# Designing a minibinder for a bacterial DUF7710 domain-containing protein

The binder covers a mixed surface on its target, a bacterial DUF7710 domain-containing protein: a strand bearing two histidines, a nearby patch of phenylalanines, and charged side chains around the edges. The 89-residue minibinder meets this surface with its strands and loops.

Target sequence: MNQTDAVWVFHGADARFASAVFRERSQAIAWIERHALSGVLTVYPLDISVYDWALANGHFKPKSQAQSEARFIGAFSSAAQAHLHFENGRAE

Starting binder sequence: GVVFEFETSEEVLKFLERLREEVEKISPEAAEAVEAFIKKFEKAVEEGDLDGEFTIEIYLRKLEDGSYRVSVYIFSPNGYMRLKFVLPQ

Modelled complex:
């Protein structure tokens, strides 16, 4: 996936919503470090859901009807998405 | 960090209980945190908030006083949980 086809999304620890989106990983990391933030920084592809991306790339296969239903699809994420955990501005 | 993959919640529970037992040998206080985490995991699975295969990521960081911070992350396709605790040197 090239850089223009993905973004880095930061979801703060205990936050209801993501708080920032960056094109460049380095810019996201600098922001997280500057504010000593805790949370997860995750890559998201553009114009494709994480669910569909995971299916297309062999990272997920539904094992029940529930895993093909709206509630599940809408909540879907994958450990195969590149991600970094931060605690007090430091990557783990 | 170390990554573990499990197909079922039962496998995750077995892994977490072994973790609790080992942690208890070092710090009973930290083991209580692991026990509380196990109960939260059981409830999340029962309620459907974590469903499917699981990935567990564990990170260990040595602190300035020689103690270790342990971070445990559990991923399912539809949910995520984390636990942090400190083990003495």
């Amino acid at each position: 996936m090239n850089q223009t086809d993905a973004v880095w999304v930061f979801h703060g620890a205990d936050a209801r919503f993501a708080s920032a989106v960056f094109r460049e990983r380095s810019q996201a990391i600098a922001w997280i470090e500057r504010h000593a933030l805790s949370g997860v920084l995750t890559v998201y592809p553009l114009d494709i859901s994480v669910y569909d991306w995971a299916l297309a790339n062999g990272h997920f296969k539904p094992k029940s009807q529930a895993q093909s239903e709206a509630r599940f699809i809408g909540a879907f994420s994958s450990a195969a998405q590149a991600h970094l955990h931060f605690e007090n501005g430091r990557a783990e | 960090g170390v990554v573990f993959e499990f197909e079922t919640s039962e496998e995750v529970l077995k892994f977490l209980e072994r973790l609790r037992e080992e942690v208890e040998k070092i710090s009973p206080e930290a083991a209580e945190a692991v026990e509380a985490f196990i109960k939260k995991f059981e409830k999340a699975v029962e309620e459907g908030d974590l469903d499917g295969e699981f990935t567990i990521e564990i990170y260990l960081r040595k602190l300035e006083d020689g103690s270790y911070r342990v971070s445990v992350y559990i991923f399912s396709p539809n949910g995520y949980m984390r636990l942090k605790f400190v083990l003495p040197q």

All structures, and every verdict on whether binding improves, declines or holds, come from computation rather than measurement. Each step mutates the parent sequence, meaning the best design so far, and all mutations are in the binder.

## Step 1: Y73R

What happens when arginine replaces Tyr73 on the binder's third strand?

Prediction: Y73R is computed to be unfavorable and is dropped. Tyr73 rests against target His85 and hydrogen-bonds to target Glu92. Arginine could in principle pair with that glutamate, but the mutant cannot be placed reliably, which suggests that the aromatic ring matters.

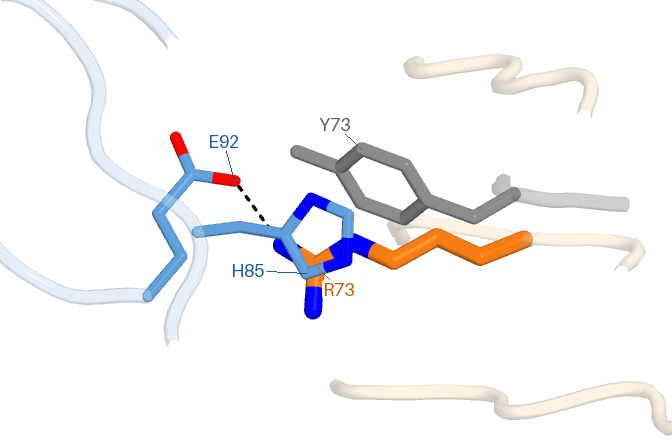
Y73R, with the old side chain in gray, the new one in orange, and target His85 and Glu92 in blue. Only one of the repeated predictions is pictured each time, with dashes for its possible hydrogen bonds; the description keeps to bonds found in a majority of the models.

## Step 2: E57Y

How does tyrosine fare in place of Glu57 on the second strand?

Prediction: Predicted binding is far weaker, so the parent sequence stands. Binder Glu57 hydrogen-bonds to target His83 and His85, whereas the mutant has no dependable docking position. A bulky phenol probably cannot reproduce the carboxylate's bridge between the histidines.

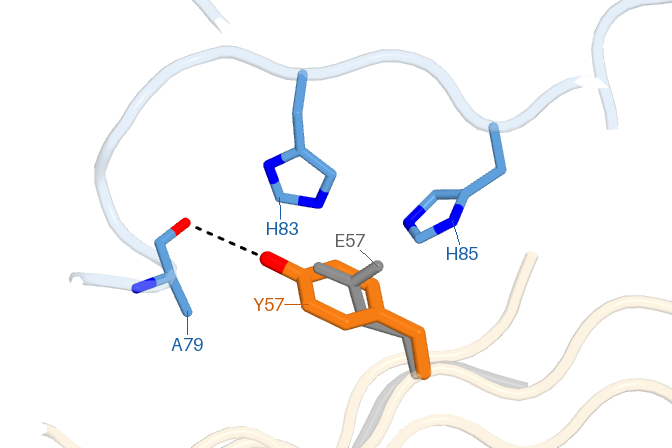
E57Y beside target Ala79, His83 and His85.

## Step 3: Y59H/K84I

What if histidine replaces Tyr59 on the second strand, and isoleucine replaces Lys84 on the fourth?

Prediction: The pair is predicted to be strongly deleterious and is discarded. Binder Tyr59 lies against target His85 and Glu92, and binder Lys84 forms a salt bridge with target Glu87. No trustworthy complex emerges, and the two effects cannot be separated.

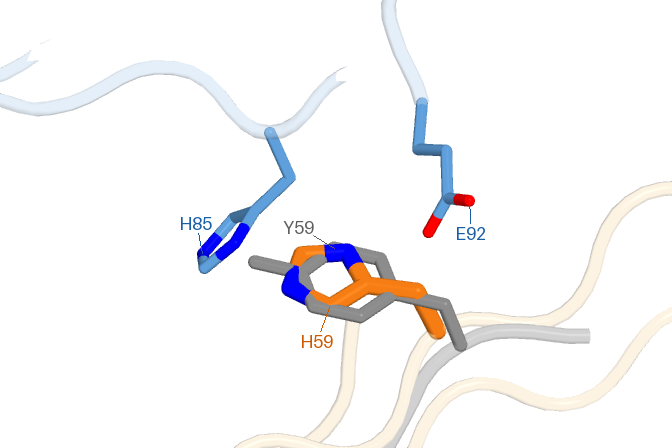
Y59H with target His85 and Glu92.

## Step 4: D49E

Does lengthening the acidic loop residue Asp49 make a difference?

Prediction: D49E is predicted to be neutral and is not retained. Aspartate forms a salt bridge with target Arg71, while glutamate finds no lasting partner. That bridge apparently contributes little.

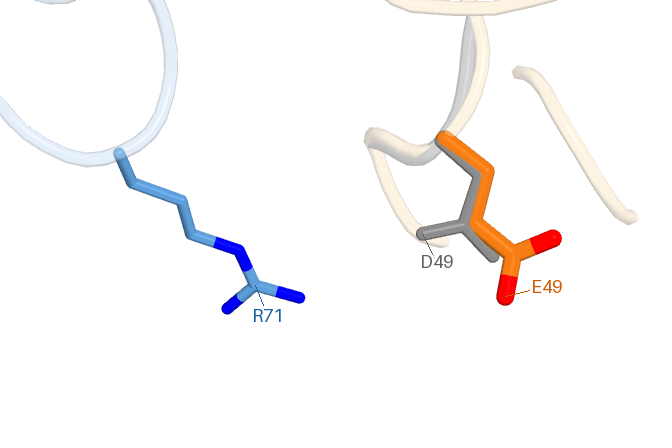
D49E near target Arg71.

## Step 5: D51P/R69K

What follows from proline at loop position 51 and lysine at third-strand position 69?

Prediction: Predicted affinity falls, and neither mutation is kept. Binder Asp51 touches target Phe72, and binder Arg69 lies against target Glu87 while pairing with target Glu92. The mutant's placement is uncertain; either proline's backbone constraint or lysine's shorter reach could be responsible.

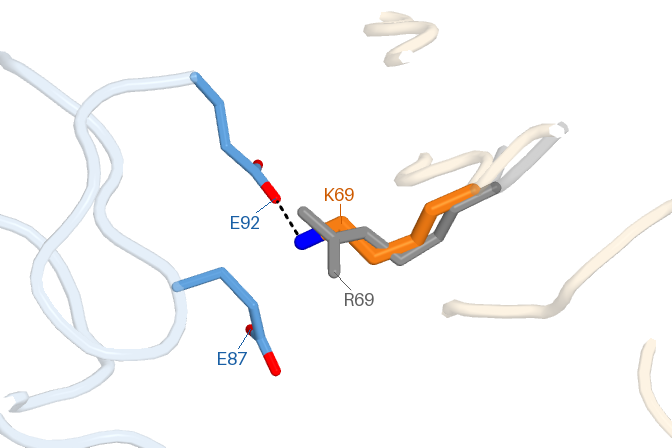
R69K with target Glu87 and Glu92.

## Step 6: F75M/P77N

How does the binder respond to methionine at third-strand position 75 and asparagine at loop position 77?

Prediction: It is predicted to bind much more tightly and becomes the parent sequence. Binder Met75 keeps phenylalanine's contacts with target His83 and His85, though not Ala79. Like proline, binder Asn77 nestles against target Phe60, Phe72 and Phe76 and shares a backbone hydrogen bond with target Ser77, but its side chain now bonds to that serine's backbone too.

Elsewhere, binder Tyr73 gains a hydrogen bond to target Glu87, and binder Asp49 loses its salt bridge. Asparagine's added bond plausibly helps, although neither mutation is tested alone.

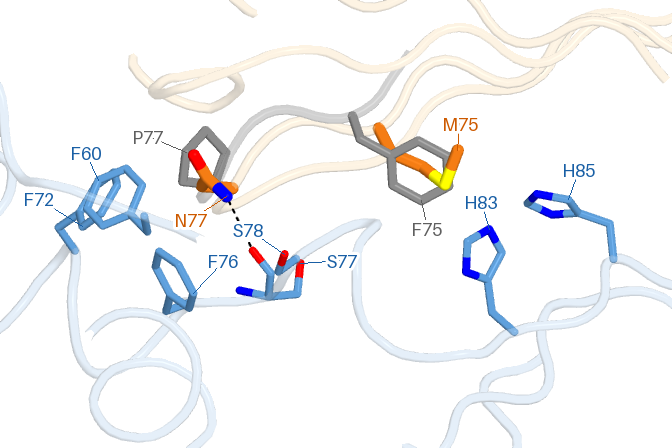
F75M/P77N with target Phe60, Phe72, Phe76, Ser77, His83 and His85.

## Step 7: N78W/Y80S

What comes of tryptophan at loop position 78 with serine at fourth-strand position 80?

Prediction: The combination is computed to be unfavorable and is set aside. Binder Asn78 touches target Ala75, and tryptophan reaches target Arg71 and Phe72 as well. Serine loses tyrosine's faint contact with target His85. The contacts, mostly gains, do not explain the decline.

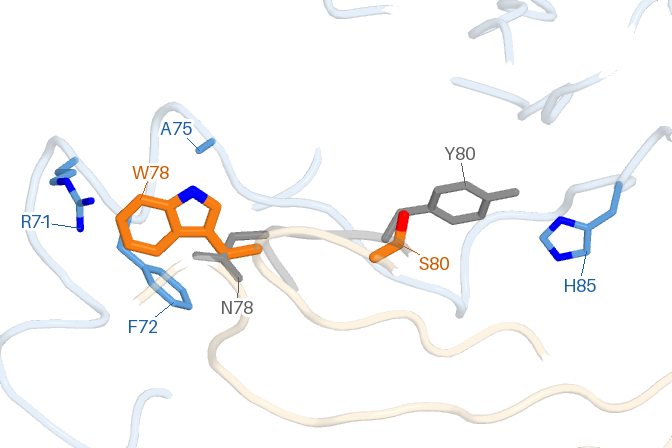
N78W/Y80S among target Arg71, Phe72, Ala75 and His85.

## Step 8: R61Q

What if uncharged glutamine replaces Arg61 on the second strand?

Prediction: Predicted binding is about the same, and the parent sequence stays. Binder Arg61 sits against the similarly charged target Arg90, while glutamine makes no persistent contact. Relief from repulsion may offset the lost packing, or the position may matter little.

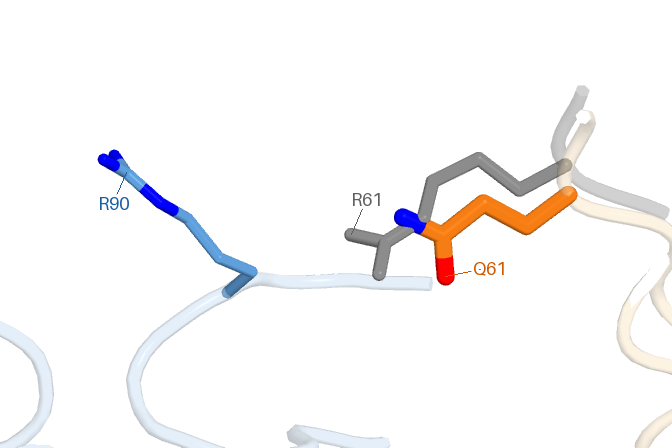
R61Q near target Arg90.

## Step 9: D51E/E53D

What happens when the acidic loop residues at 51 and 53 trade lengths?

Prediction: Predicted affinity rises, and both mutations enter the parent sequence. Binder residue 51 exchanges contact with target Phe72 for a salt bridge to target Arg71. Binder Asp53 preserves glutamate's bridge to target Lys63 and also settles against target Phe60. The new lengths may fit this edge better, but their contributions are not separated.

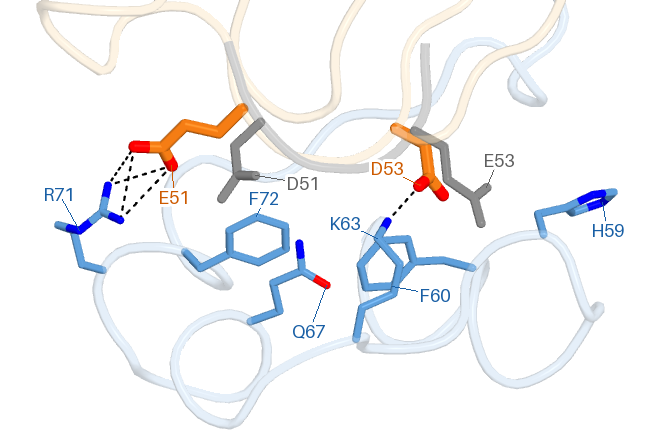
D51E/E53D with target Phe60, Lys63, Arg71 and Phe72.

## Step 10: R61D/Y80T

How do a charge reversal at 61 and threonine at 80 fare together?

Prediction: They are predicted to be neutral and are not carried forward. In this parent sequence, binder Arg61 contacts target Arg90, the Ala91 backbone and Glu92, while binder Tyr80 only grazes target Ala13, Gly39 and His85. Neither replacement engages the target steadily, so those contacts appear dispensable.

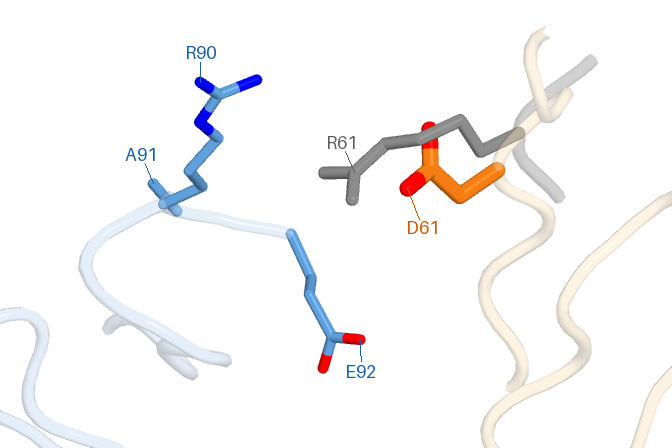
R61D beside target Arg90, Ala91 and Glu92.

## Step 11: E51R/K84A

What if loop residue Glu51 becomes arginine and Lys84 shrinks to alanine?

Prediction: Predicted affinity holds roughly level, leaving the parent sequence unchanged. Binder Arg51 touches target Arg71, replacing attraction with like charges, and binder Ala84 gives up the bridge to target Glu87. New bridges from binder Arg69 and Arg82 to target Glu87 and Glu92, respectively, may compensate.

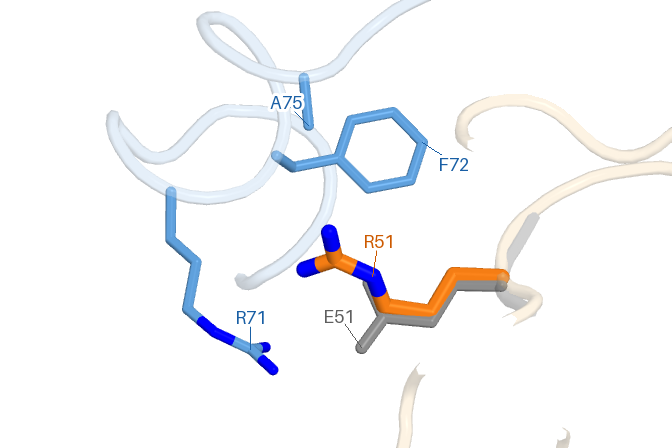
E51R with target Arg71, Phe72 and Ala75.

## Step 12: E57G/S76Q

What is the effect of glycine at strand position 57 with glutamine at loop position 76?

Prediction: The variant is predicted to bind far more weakly and is rejected. Binder Glu57 bonds to target His83 and His85, whereas binder Ser76 merely brushes target Ser77. No reliable arrangement is found for the mutant. Together with E57Y, this points to the missing carboxylate as the likely cause.

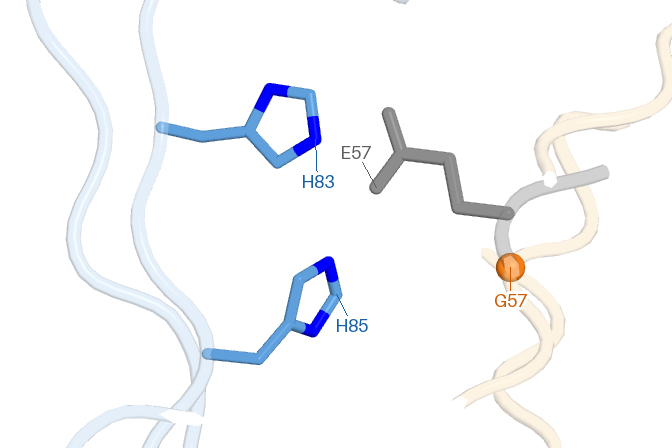
E57G facing target His83 and His85.

## Step 13: Y59R/Y73N

What happens when the strand tyrosines at 59 and 73 become arginine and asparagine?

Prediction: Predicted affinity falls sharply, so both tyrosines stay. Each lies against target His85 and Glu92. Binder Arg59 scarcely reaches Glu92, and binder Asn73 touches His85 but loses the hydrogen bonds to target Glu87 and Glu92. Binder Glu57 and Ser71 also lose hydrogen bonds, suggesting that the rings support the surrounding polar network.

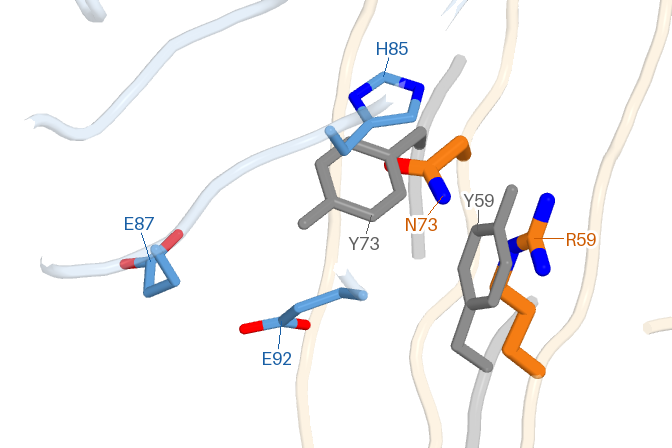
Y59R/Y73N with target His85, Glu87 and Glu92.

## Step 14: S76A/N77E

How does the loop take alanine at 76 and glutamate at 77?

Prediction: This pair is predicted to be deleterious and is dropped. Binder residue 76 hardly meets target Ser77 either way. Binder Glu77 retains contact with target Phe60 and Phe76 and the backbone pairing with Ser77, but loses the side-chain hydrogen bond. A likely reason is that a carboxylate, unlike an amide, cannot donate one.

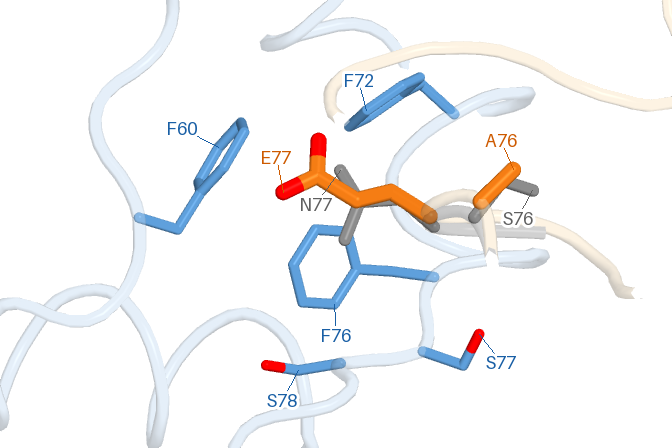
S76A/N77E near target Phe60, Phe72, Phe76 and Ser77.

## Step 15: Y80L

What does leucine do in place of Tyr80 on the fourth strand?

Prediction: Y80L is computed to be favorable and joins the parent sequence. Tyrosine only skims the target, whereas leucine packs against target Val40 and His85. Binder Arg82 also gains a hydrogen bond to the backbone of target Ala13. Leucine seems to fill a space that tyrosine fits poorly and that serine and threonine are too short to reach.

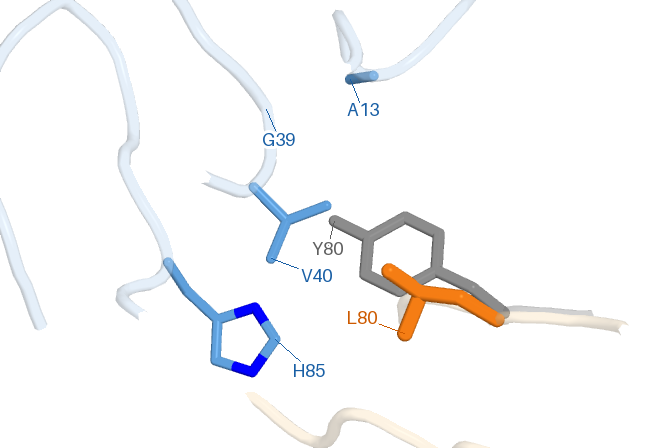
Y80L among target Ala13, Gly39, Val40 and His85.

## Step 16: E51D/D53Y

What if loop position 51 returns to aspartate while 53 becomes tyrosine?

Prediction: Predicted binding is much weaker, and the parent sequence is retained. Binder Asp51 loses the bridge to target Arg71. Binder Tyr53 extends contact from target Phe60 to Phe72 and Phe76, but the binder shifts, and its Tyr73 no longer hydrogen-bonds to target Glu92. The added bulk may push the interface out of alignment.

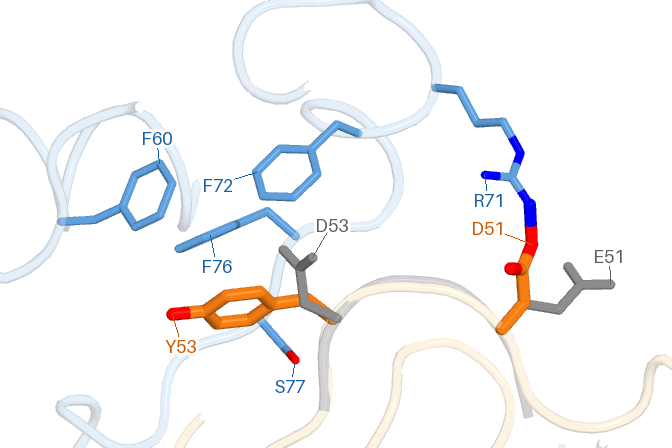
E51D/D53Y, with the old binder superimposed on the new pose, beside target Phe60, Arg71, Phe72 and Phe76.

## Step 17: Y73Q/N77G

What results from glutamine at strand position 73 and glycine at loop position 77?

Prediction: The pair is computed to be highly unfavorable and is not adopted. It removes the ring lying on target His85 and Glu92, along with the amide that meets the target's phenylalanines and Ser77. The mutant cannot be docked with confidence, and either loss could contribute.

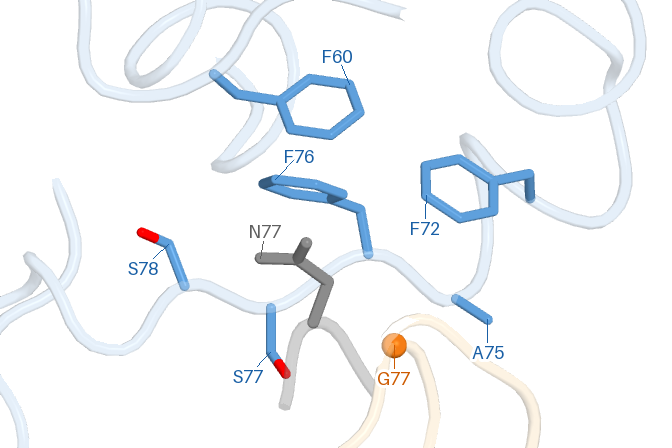
N77G with target Phe60, Phe72, Phe76 and Ser77.

## The resulting design

The best design carries D51E/E53D/F75M/P77N/Y80L. It is predicted to bind far more tightly than the starting binder, through a confidently modelled interface.

Final sequence: GVVFEFETSEEVLKFLERLREEVEKISPEAAEAVEAFIKKFEKAVEEGDLEGDFTIEIYLRKLEDGSYRVSVYIMSNNGLMRLKFVLPQ

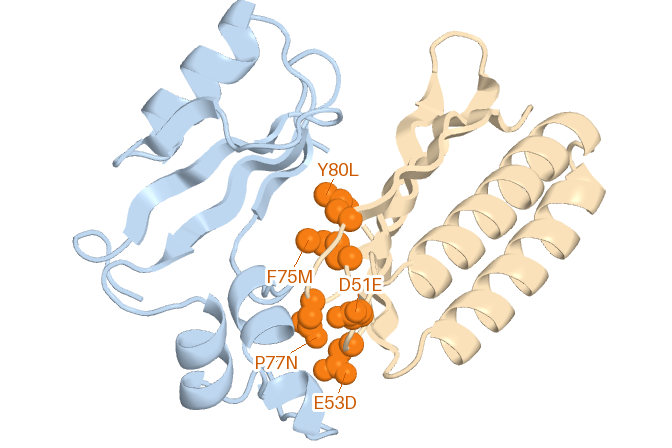
The final complex, with the target pale blue, the binder pale orange and the mutated side chains as orange spheres.

## What this target wants

The predictions favor a binder built around target His83, His85 and Glu92. Binder Glu57 supplies a carboxylate that bridges the histidines, while binder Tyr59 and Tyr73 lay aromatic rings against His85 and Glu92. Every variant that replaces one of these three has weaker predicted binding.

At the target's phenylalanine patch, the predictions favor asparagine at binder position 77, whose amide bonds to the target backbone, together with flexible, nonpolar methionine at 75. A medium-sized aliphatic side chain at binder position 80 suits target Val40 and His85. Binder Glu51 and Asp53 are favored as a pair, although the charge at 51 appears negotiable, as do the side chains at 49, 61 and 84.

The predictions argue against stripping the central rings or carboxylate, and against giving up the amide at binder position 77. Large aromatics at binder loop positions 53 and 78 also deserve caution: both touch more of the target, yet the double mutants carrying them are predicted to bind more weakly.